# Reading an antibody interface on RsfS, one substitution at a time

The antibody Fv in this series covered a surface of the ribosomal silencing factor RsfS from Synergistaceae made of β-strands, a charged loop and neighbouring helices. Every structure here was predicted, and every binding outcome was computed from those models rather than measured.

Target sequence: MSSVEPMGSQIRVPDGEASESLFKRYRALGIRLMDKHAKDVTFIDVRNTLGVADLFVIVTALNDVHMDALEAEAEEYLESHFDSIRREGEDSRRWRLLDAGDVVVHIFSRDARDFYRIEKIWGDSEVMTFEDPDA

Starting design: VH: QITLKESGPTLVKPTQTLTLTCTFSGFSLGRSVAMVSWIRQPPGKALEWLASIANIYLKNNNPSLKSRLTVTKDTSKNQVVLTMTNMDPVDTATYYCARFDETPDGPVGFAVWGQGTLVTVSS VL: DIQMTQSPSSLSTSVGDRVTITCRASQGISNSLAWYQQKPGKAPKLLIYAASSLQSGVASRFSGSGSGTDFTFTISSLQPEDVATYFCQQYRRSPLTFGQGTKLEIK

Modelled complex:
């Protein structure tokens, strides 16, 4: 069976569990970030790309202090579940990256999230967005 | 002062792979957010954007050249690297790296450029 | 893709004259437009961003205006050192695209 034609990269059909099961496995991380009032908490199943990560967790911070709080919460979760975390942008007030291998957390300011539009790059991937519990 | 410098071969034969390195001074690629781009200009012609990278998860290649281009970032060396496969004489151009600047108020554009390096593709 | 069309392609005028260059985008780009100056053998230099904002360190005789699809770059009083090629560039959507350029010369 031939693979789907690449769009400038090697795209493979994901193996293993369905996206819903992957999202359920990491749901506690999403809830923790929601409990810290992160905005637009979004999970993207990225397994069918470079094969480097399983899940993107994308959140929006309201301000610098909020970004620090979200980073601390995500870092605490990732350190308790993974062997190591690679960080980028730790001095940034626009975009911070916490990379635990299987799970990568992206923390944006609103303006940076709108500018970079990282979700668009992964637009063919399965996505789950967290909703306020009692709207 | 932030500076960028392109380095690599200036002469490449058709079908060979070009590798260019952009080295940053005065700015840390790992501790700050920056979108770094490769832009080329054939002699006497318009500028053409080739590729951009902010990190391994945010890369964009010009669709017309997509399969030929690879861009990577090495934060330990403070470098961005462009690889372009299957070079052809039409790819003869000056190759620039440039940093796309941002402020808290929004994007500023390509405010910092390297000096450029002319790459000639001929047998 | 968003095509950027500049007019005129070349321009020859006198020191002290007002210079106007236009740039049209094939699709709306809001104010996501930059203007660059490029002298022979040199990298482009950013002059104007966000259509009308003057980059730090750039002379006040340079200005830009417009939004959407139609943009104008102005040099209020041409100086000898302004001989160069000028480019517009949109940064609203990938692929990033540049105008063909306007070569400015002094009579």
């Amino acid at each position: 069976m031939s693979s789907v034609e690449p769009m400038g990269s090697q795209i493979r059909v994901p193996d293993g569990e369905a996206s819903e099961s992957l999202f359920k496995r990491y749901r506690a991380l999403g809830i923790r970030l929601m409990d810290k009032h992160a905005k637009d908490v979004t999970f993207i199943d990225v397994r069918n790309t470079l094969g480097v990560a399983d899940l993107f967790v994308i959140v929006t911070a309201l301000n610098d202090v909020h970004m620090d709080a979200l980073e601390a919460e995500a870092e605490e979760y990732l350190e308790s579940h993974f062997d190591s975390i690679r960080r980028e942008g730790e001095d940034s007030r626009r975009w911070r990256l916490l990379d635990a291998g299987d799970v990568v957390v992206h923390i944006f300011s609103r303006d940076a999230r709108d500018f970079y539009r990282i979700e668009k790059i992964w637009g063919d991937s399965e996505v789950m967005t967290f909703e306020d519990p009692d709207a | 002062q932030i500076t960028l410098k392109e380095s690599g071969p200036t002469l490449v034969k058709p079908t060979q792979t070009l590798t260019l390195t952009c080295t940053f001074s005065g700015f840390s690629l790992g501790r700050s957010v920056a979108m770094v781009s490769w832009i080329r200009q054939p002699p006497g012609k318009a500028l053409e954007w080739l590729a951009s990278i902010a990190n391994i998860y945010l890369k964009n290649n010009n669709p017309s050249l997509k399969s030929r281009l690879t861009v990577t970032k090495d934060t330990s060396k403070n470098q961005v690297v462009l690889t372009m496969t299957n070079m052809d004489p039409v790819d003869t151009a000056t190759y620039y790296c440039a940093r796309f600047d941002e402020t808290p108020d929004g994007p500023v554009g390509f405010a910092v450029w390297g000096q450029g390096t002319l790459v000639t593709v001929s047998s | 893709d968003i095509q950027m069309t500049q007019s005129p392609s070349s321009l020859s005028t006198s020191v002290g004259d007002r210079v106007t260059i236009t740039c049209r985008a094939s699709q709306g780009i809001s104010n996501s437009l930059a203007w660059y100056q490029q002298k022979p053998g040199k990298a482009p230099k950013l002059l104007i961003y966000a259509a009308s904002s003057l980059q730090s360190g750039v002379a006040s005789r340079f200005s830009g205006s417009g939004s959407g699809t139609d943009f104008t770059f102005t040099i209020s009083s041409l100086q000898p050192e302004d001989v160069a090629t000028y480019f517009c560039q949109q940064y609203r959507r990938s692929p990033l695209t540049f105008g063909q350029g306007t070569k400015l010369e002094i009579k």

Binder residues carry the prefix H: or L: for the heavy or light chain, and unprefixed residues belong to the target. Numbering is sequential along each chain. Each trial made one substitution in the current lead and was compared with it.

## The strand face and the loop beside it

Trial 1, H:Y57Q in CDR-H2, was predicted to impair binding. H:Tyr57 had rested against Phe56, Leu97, Asp99, Val104 and His106 on the target's strands, with a hydrogen bond to Asp99. Glutamine can also form hydrogen bonds, but it lacks a broad ring to cover this largely nonpolar patch. That explanation remained tentative, because the variant could not be placed reliably on the target.

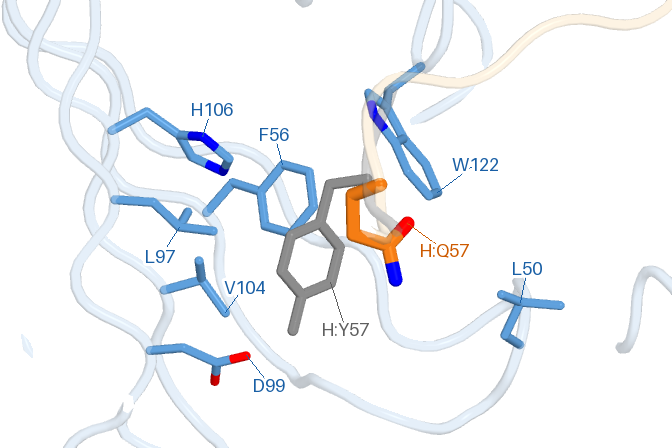
H:Y57Q is laid onto the earlier design's pose, with the old side chain in gray, the new one in orange and target residues including Phe56, Leu97, Asp99 and His106 in blue. These views use one predicted model apiece and draw its polar contacts as dashes; the discussion ignores those that don't recur across predictions.

In trial 2, H:S32D in CDR-H1 left predicted binding about the same and was not kept. The serine had no stable partner, whereas the aspartate touched Ser92 in the target's loop and formed a hydrogen bond with it. A polar bond of this kind may do little more than repay the cost of displacing water.

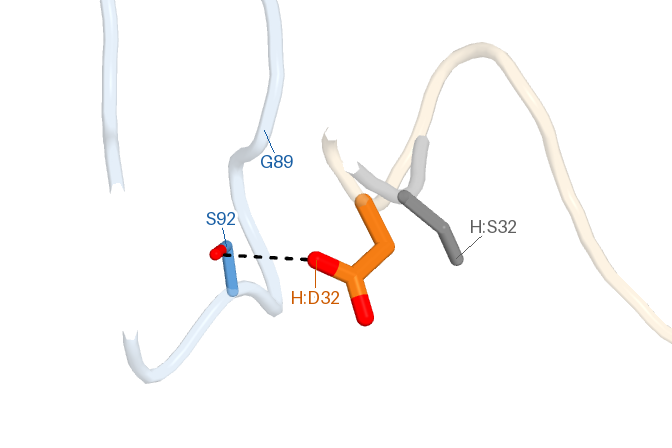
H:S32D is shown with target residues Gly89 and Ser92.

## The light chain near Arg117

Trial 3 introduced L:R93N in CDR-L3, which was expected to help. L:Arg93 had held its positive charge close to that of Arg117. The neutral asparagine formed a hydrogen bond with Arg117 instead, and neighbouring L:Arg92 gained a backbone hydrogen bond to the same residue. Relief of repulsion probably contributed, perhaps together with the new bonds. This variant became the current lead.

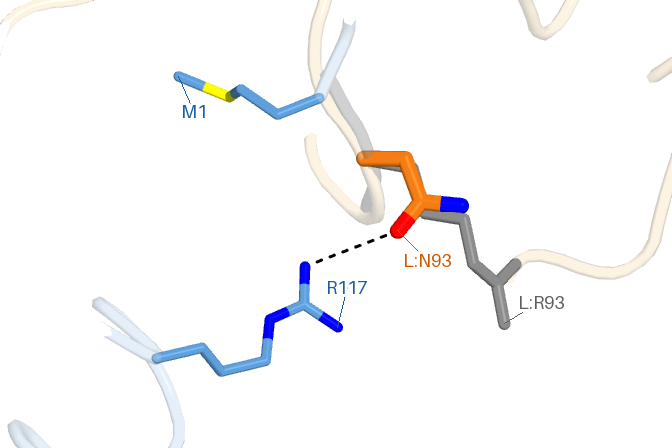
L:R93N is shown with target residues Met1 and Arg117.

## CDR-H1 and CDR-H2

The H:I56L variant of trial 4 underperformed in silico. H:Ile56 had only grazed Arg86, and leucine made no lasting contact. So small a loss hardly explained the result, although moving the side-chain branch may have affected the shape of CDR-H2.

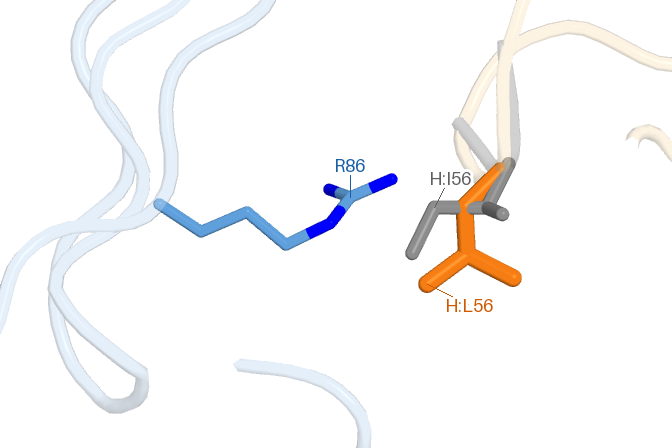
H:I56L is shown with target residue Arg86.

H:G30P, in trial 5, was expected to hurt. Proline preserved the backbone hydrogen bond that glycine had made with Gly89. Next door, however, H:Arg31 lost its backbone bonds to Glu90 and Asp91 and its salt bridge to Glu90. Proline allows far fewer backbone angles than glycine, and it may have kept CDR-H1 from lying along the target's loop.

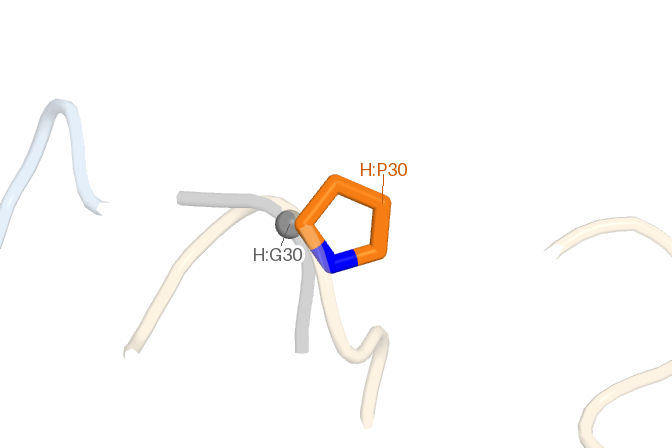
H:G30P is shown with no target residue near enough to draw.

Trial 6, H:R31L, gave what was expected to be a far weaker binder. H:Arg31 had lain against Glu90 and Asp91, joining them through both salt bridges and backbone hydrogen bonds. Leucine held no stable contact, the binder shifted, and H:Gly30 lost its bond to Gly89. A nonpolar side chain offers nothing to acidic groups, so the substitution probably removed an anchor for the loop.

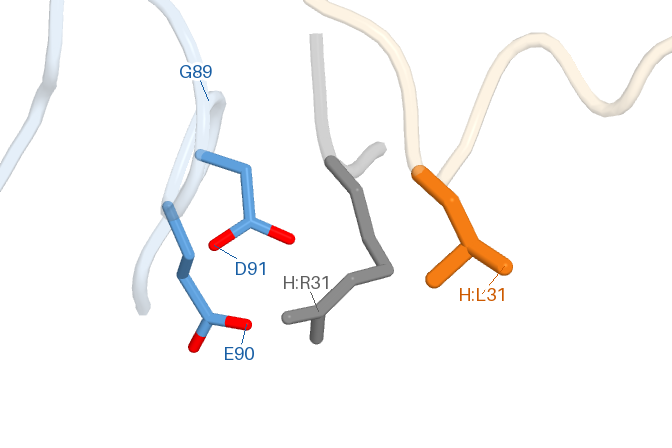
H:R31L is shown with target residues Gly89, Glu90 and Asp91.

With H:S32T in trial 7, predicted binding was essentially unchanged. In the current lead the serine brushed Gly89, Asp91 and Ser92, while threonine brushed only Gly89 and Asp91. Together with the aspartate result, this suggested a peripheral position that tolerated small polar residues. Serine stayed.

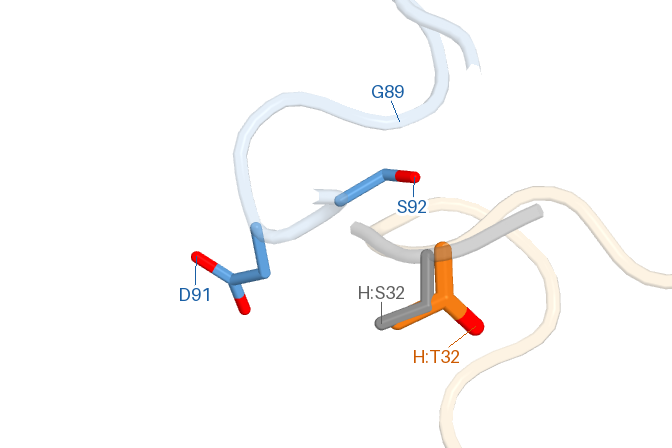
H:S32T is shown with target residues Gly89, Asp91 and Ser92.

Trial 8 tested H:N55F, which was predicted to impair binding severely. H:Asn55 had fitted against Trp95 and Leu97. Phenylalanine instead met Phe56, Leu97 and His106, the pose moved, and H:Tyr57 lost contact with Leu97 and His106. The new ring apparently competed for a patch that the tyrosine already filled, an example of a hydrophobic contact gained at a neighbour's expense.

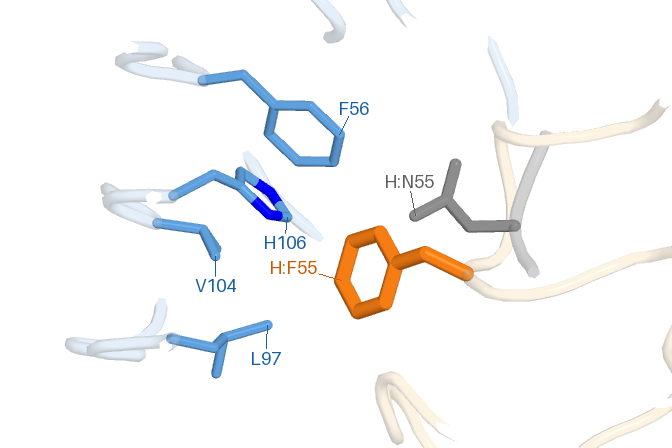
H:N55F is shown with target residues Phe56, Leu97, Val104 and His106, with the old binder laid onto the new pose.

## The target's N-terminus, charged loop and helices

L:S94A, in trial 9, made no appreciable difference in silico and was set aside. The serine had touched Met1, whereas alanine had no regular partner. The salt bridge between H:Arg31 and Glu90 also disappeared, suggesting that this particular bridge was dispensable while the arginine's other contacts held.

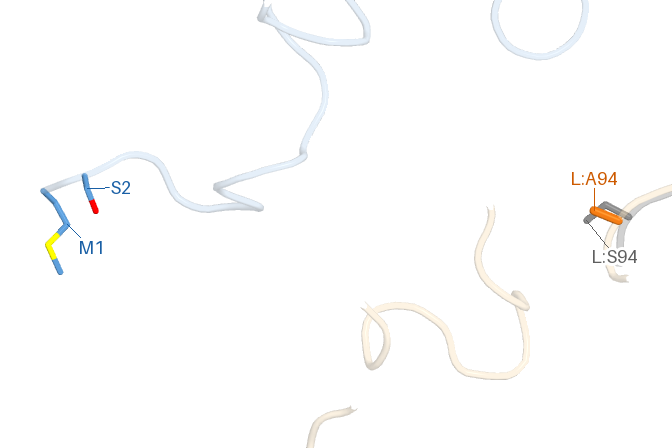
L:S94A is shown with target residues Met1 and Ser2.

In trial 10, H:R31Y underperformed in silico by a wide margin. Tyrosine kept none of the arginine's packing, salt bridges or backbone bonds with Glu90 and Asp91, and a new backbone hydrogen bond from H:Val33 to Tyr116 did not compensate. Taken with leucine, this implied that the acidic loop favored a long, positively charged partner over bulk alone.

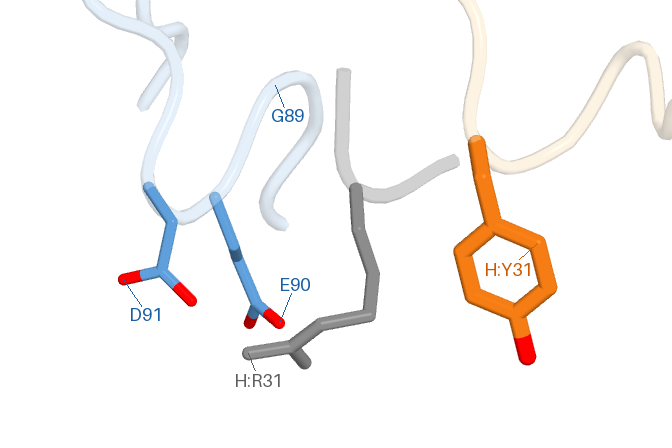
H:R31Y is shown with target residues Gly89, Glu90 and Asp91.

Trial 11 placed H:E102F in CDR-H3, and predicted binding stayed roughly level. The glutamate had contacted Arg94 and Phe115, forming a salt bridge with Arg94. Phenylalanine touched both and also reached Asp111, Ala112 and Tyr116. Elsewhere, H:Val33 gained contact with Glu88, and H:Met35 with Tyr116. Broader packing seemed to offset the lost charge pair without exceeding it, and the current lead kept glutamate.

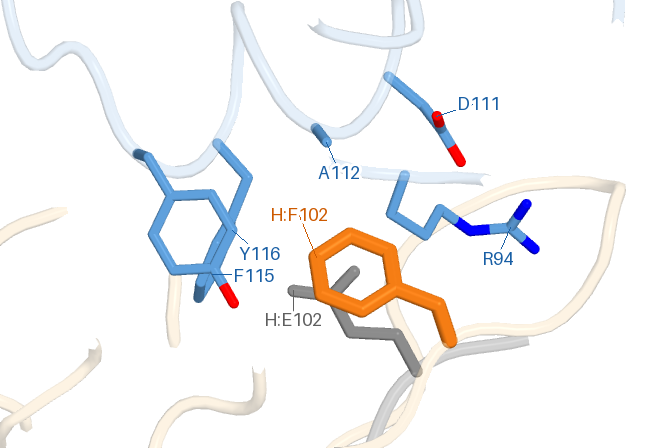
H:E102F is shown with target residues Arg94, Asp111, Ala112, Phe115 and Tyr116.

L:S94Y, in trial 12, was predicted to improve binding. The serine's contact with Met1 was lost, and tyrosine formed no persistent contact of its own. Alanine had lost the same contact without benefit, so the contacts did not explain this gain. The substitution joined L:R93N in the current lead.

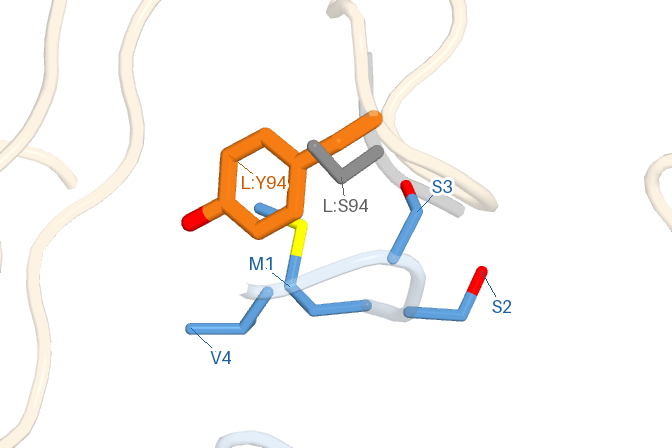
L:S94Y is shown with target residues Met1, Ser2, Ser3 and Val4.

## CDR-H1 and CDR-H3

Trial 13, H:L29E, was expected to hurt substantially. Neither leucine nor glutamate engaged the target consistently. Yet H:Arg31 lost its packing and backbone bond with Asp91, and framework residue H:Lys73 lost its salt bridge to Glu88, although H:Pro104 gained contact with Arg93. A leucine here commonly points inward to support CDR-H1, so introducing a charge may have distorted the loop from within.

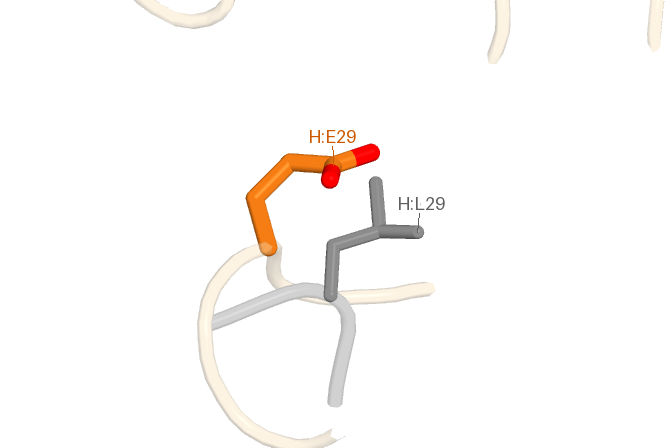
H:L29E is shown without target residues, as none lies close enough.

In trial 14, H:V33G far outperformed the current lead in silico. Valine had leaned on Trp95, whereas glycine made a backbone hydrogen bond to it. CDR-H2 also settled differently: H:Ala54 reached Tyr116, and H:Leu58 exchanged Trp95 and Ile121 for Phe108 and Ile118. Removing the branched side chain probably let the backbone approach the tryptophan and the nearby nonpolar groups seat more closely. The substitution was carried forward.

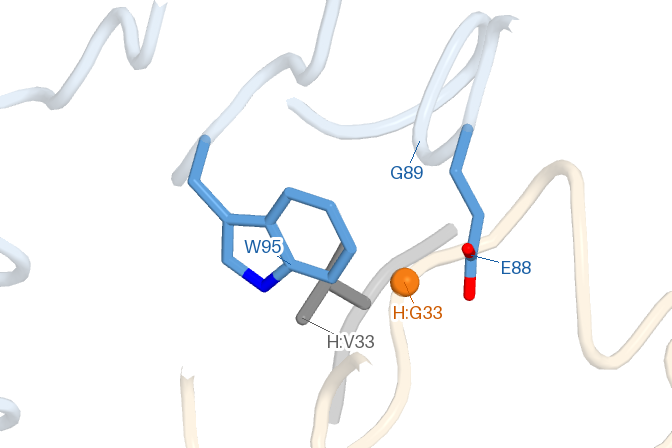
H:V33G is shown with target residues Glu88, Gly89 and Trp95.

Trial 15, H:V108T in CDR-H3, was expected neither to help nor to hurt. Neither residue made sustained contact with the target, and their similar shapes presumably left the loop undisturbed. Valine was retained.

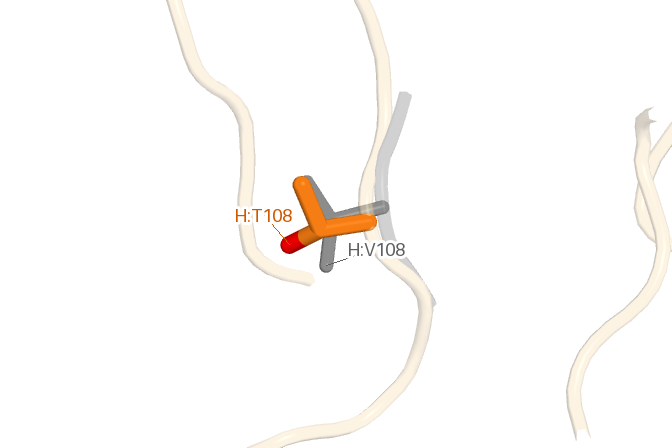
H:V108T is shown with no target residue within drawing range.

## The whole interface

The best design overall came from trial 14 and combined H:V33G/L:R93N/L:S94Y. It was expected to be a far stronger binder than the starting design, and its interface was predicted with confidence.

Final design: VH: QITLKESGPTLVKPTQTLTLTCTFSGFSLGRSGAMVSWIRQPPGKALEWLASIANIYLKNNNPSLKSRLTVTKDTSKNQVVLTMTNMDPVDTATYYCARFDETPDGPVGFAVWGQGTLVTVSS VL: DIQMTQSPSSLSTSVGDRVTITCRASQGISNSLAWYQQKPGKAPKLLIYAASSLQSGVASRFSGSGSGTDFTFTISSLQPEDVATYFCQQYRNYPLTFGQGTKLEIK

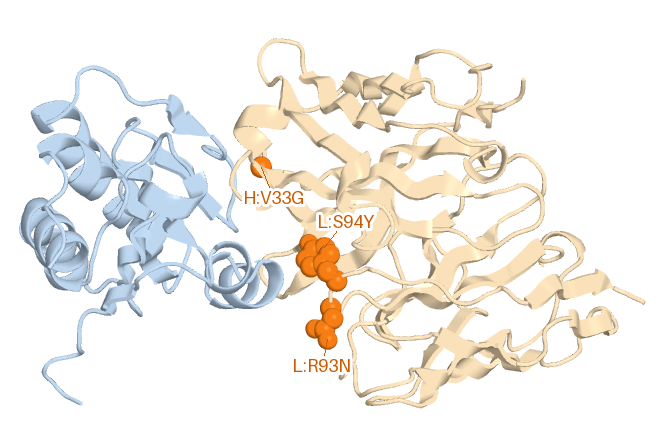
The final complex is shown with the target in pale blue, the binder in pale orange and the side chains that differ from the start as orange spheres.

The predictions favored an interface carried mainly by the heavy chain. Facing Glu90 and Asp91, they preferred the long, positive side chain of H:Arg31, supported by flexible H:Gly30 and nonpolar H:Leu29. On the strand face, they favored aromatic H:Tyr57 with compact H:Asn55 nearby, and H:Gly33, whose backbone reached Trp95. Toward the helices, H:Met35, H:Leu58, H:Phe100 and H:Pro107 covered the region of Phe115, Tyr116 and Ile118, though these positions were never varied. H:Glu102 paired with Arg94, but an aromatic residue served about as well.

In the light chain, the models preferred neutral L:Asn93 to arginine, and L:Tyr94 for reasons that remained unclear. The asparagine's hydrogen bond was absent from the final model, so removing the charge may have mattered more. L:Arg92 still sat near the like charge of Arg117 and went untested.

Overall, the predictions favored designs that avoided positive charge in place of L:Asn93, an uncharged replacement for H:Arg31, proline or charge in the residues just before it, leucine in place of H:Ile56, and any substitution that removed or crowded the ring of H:Tyr57.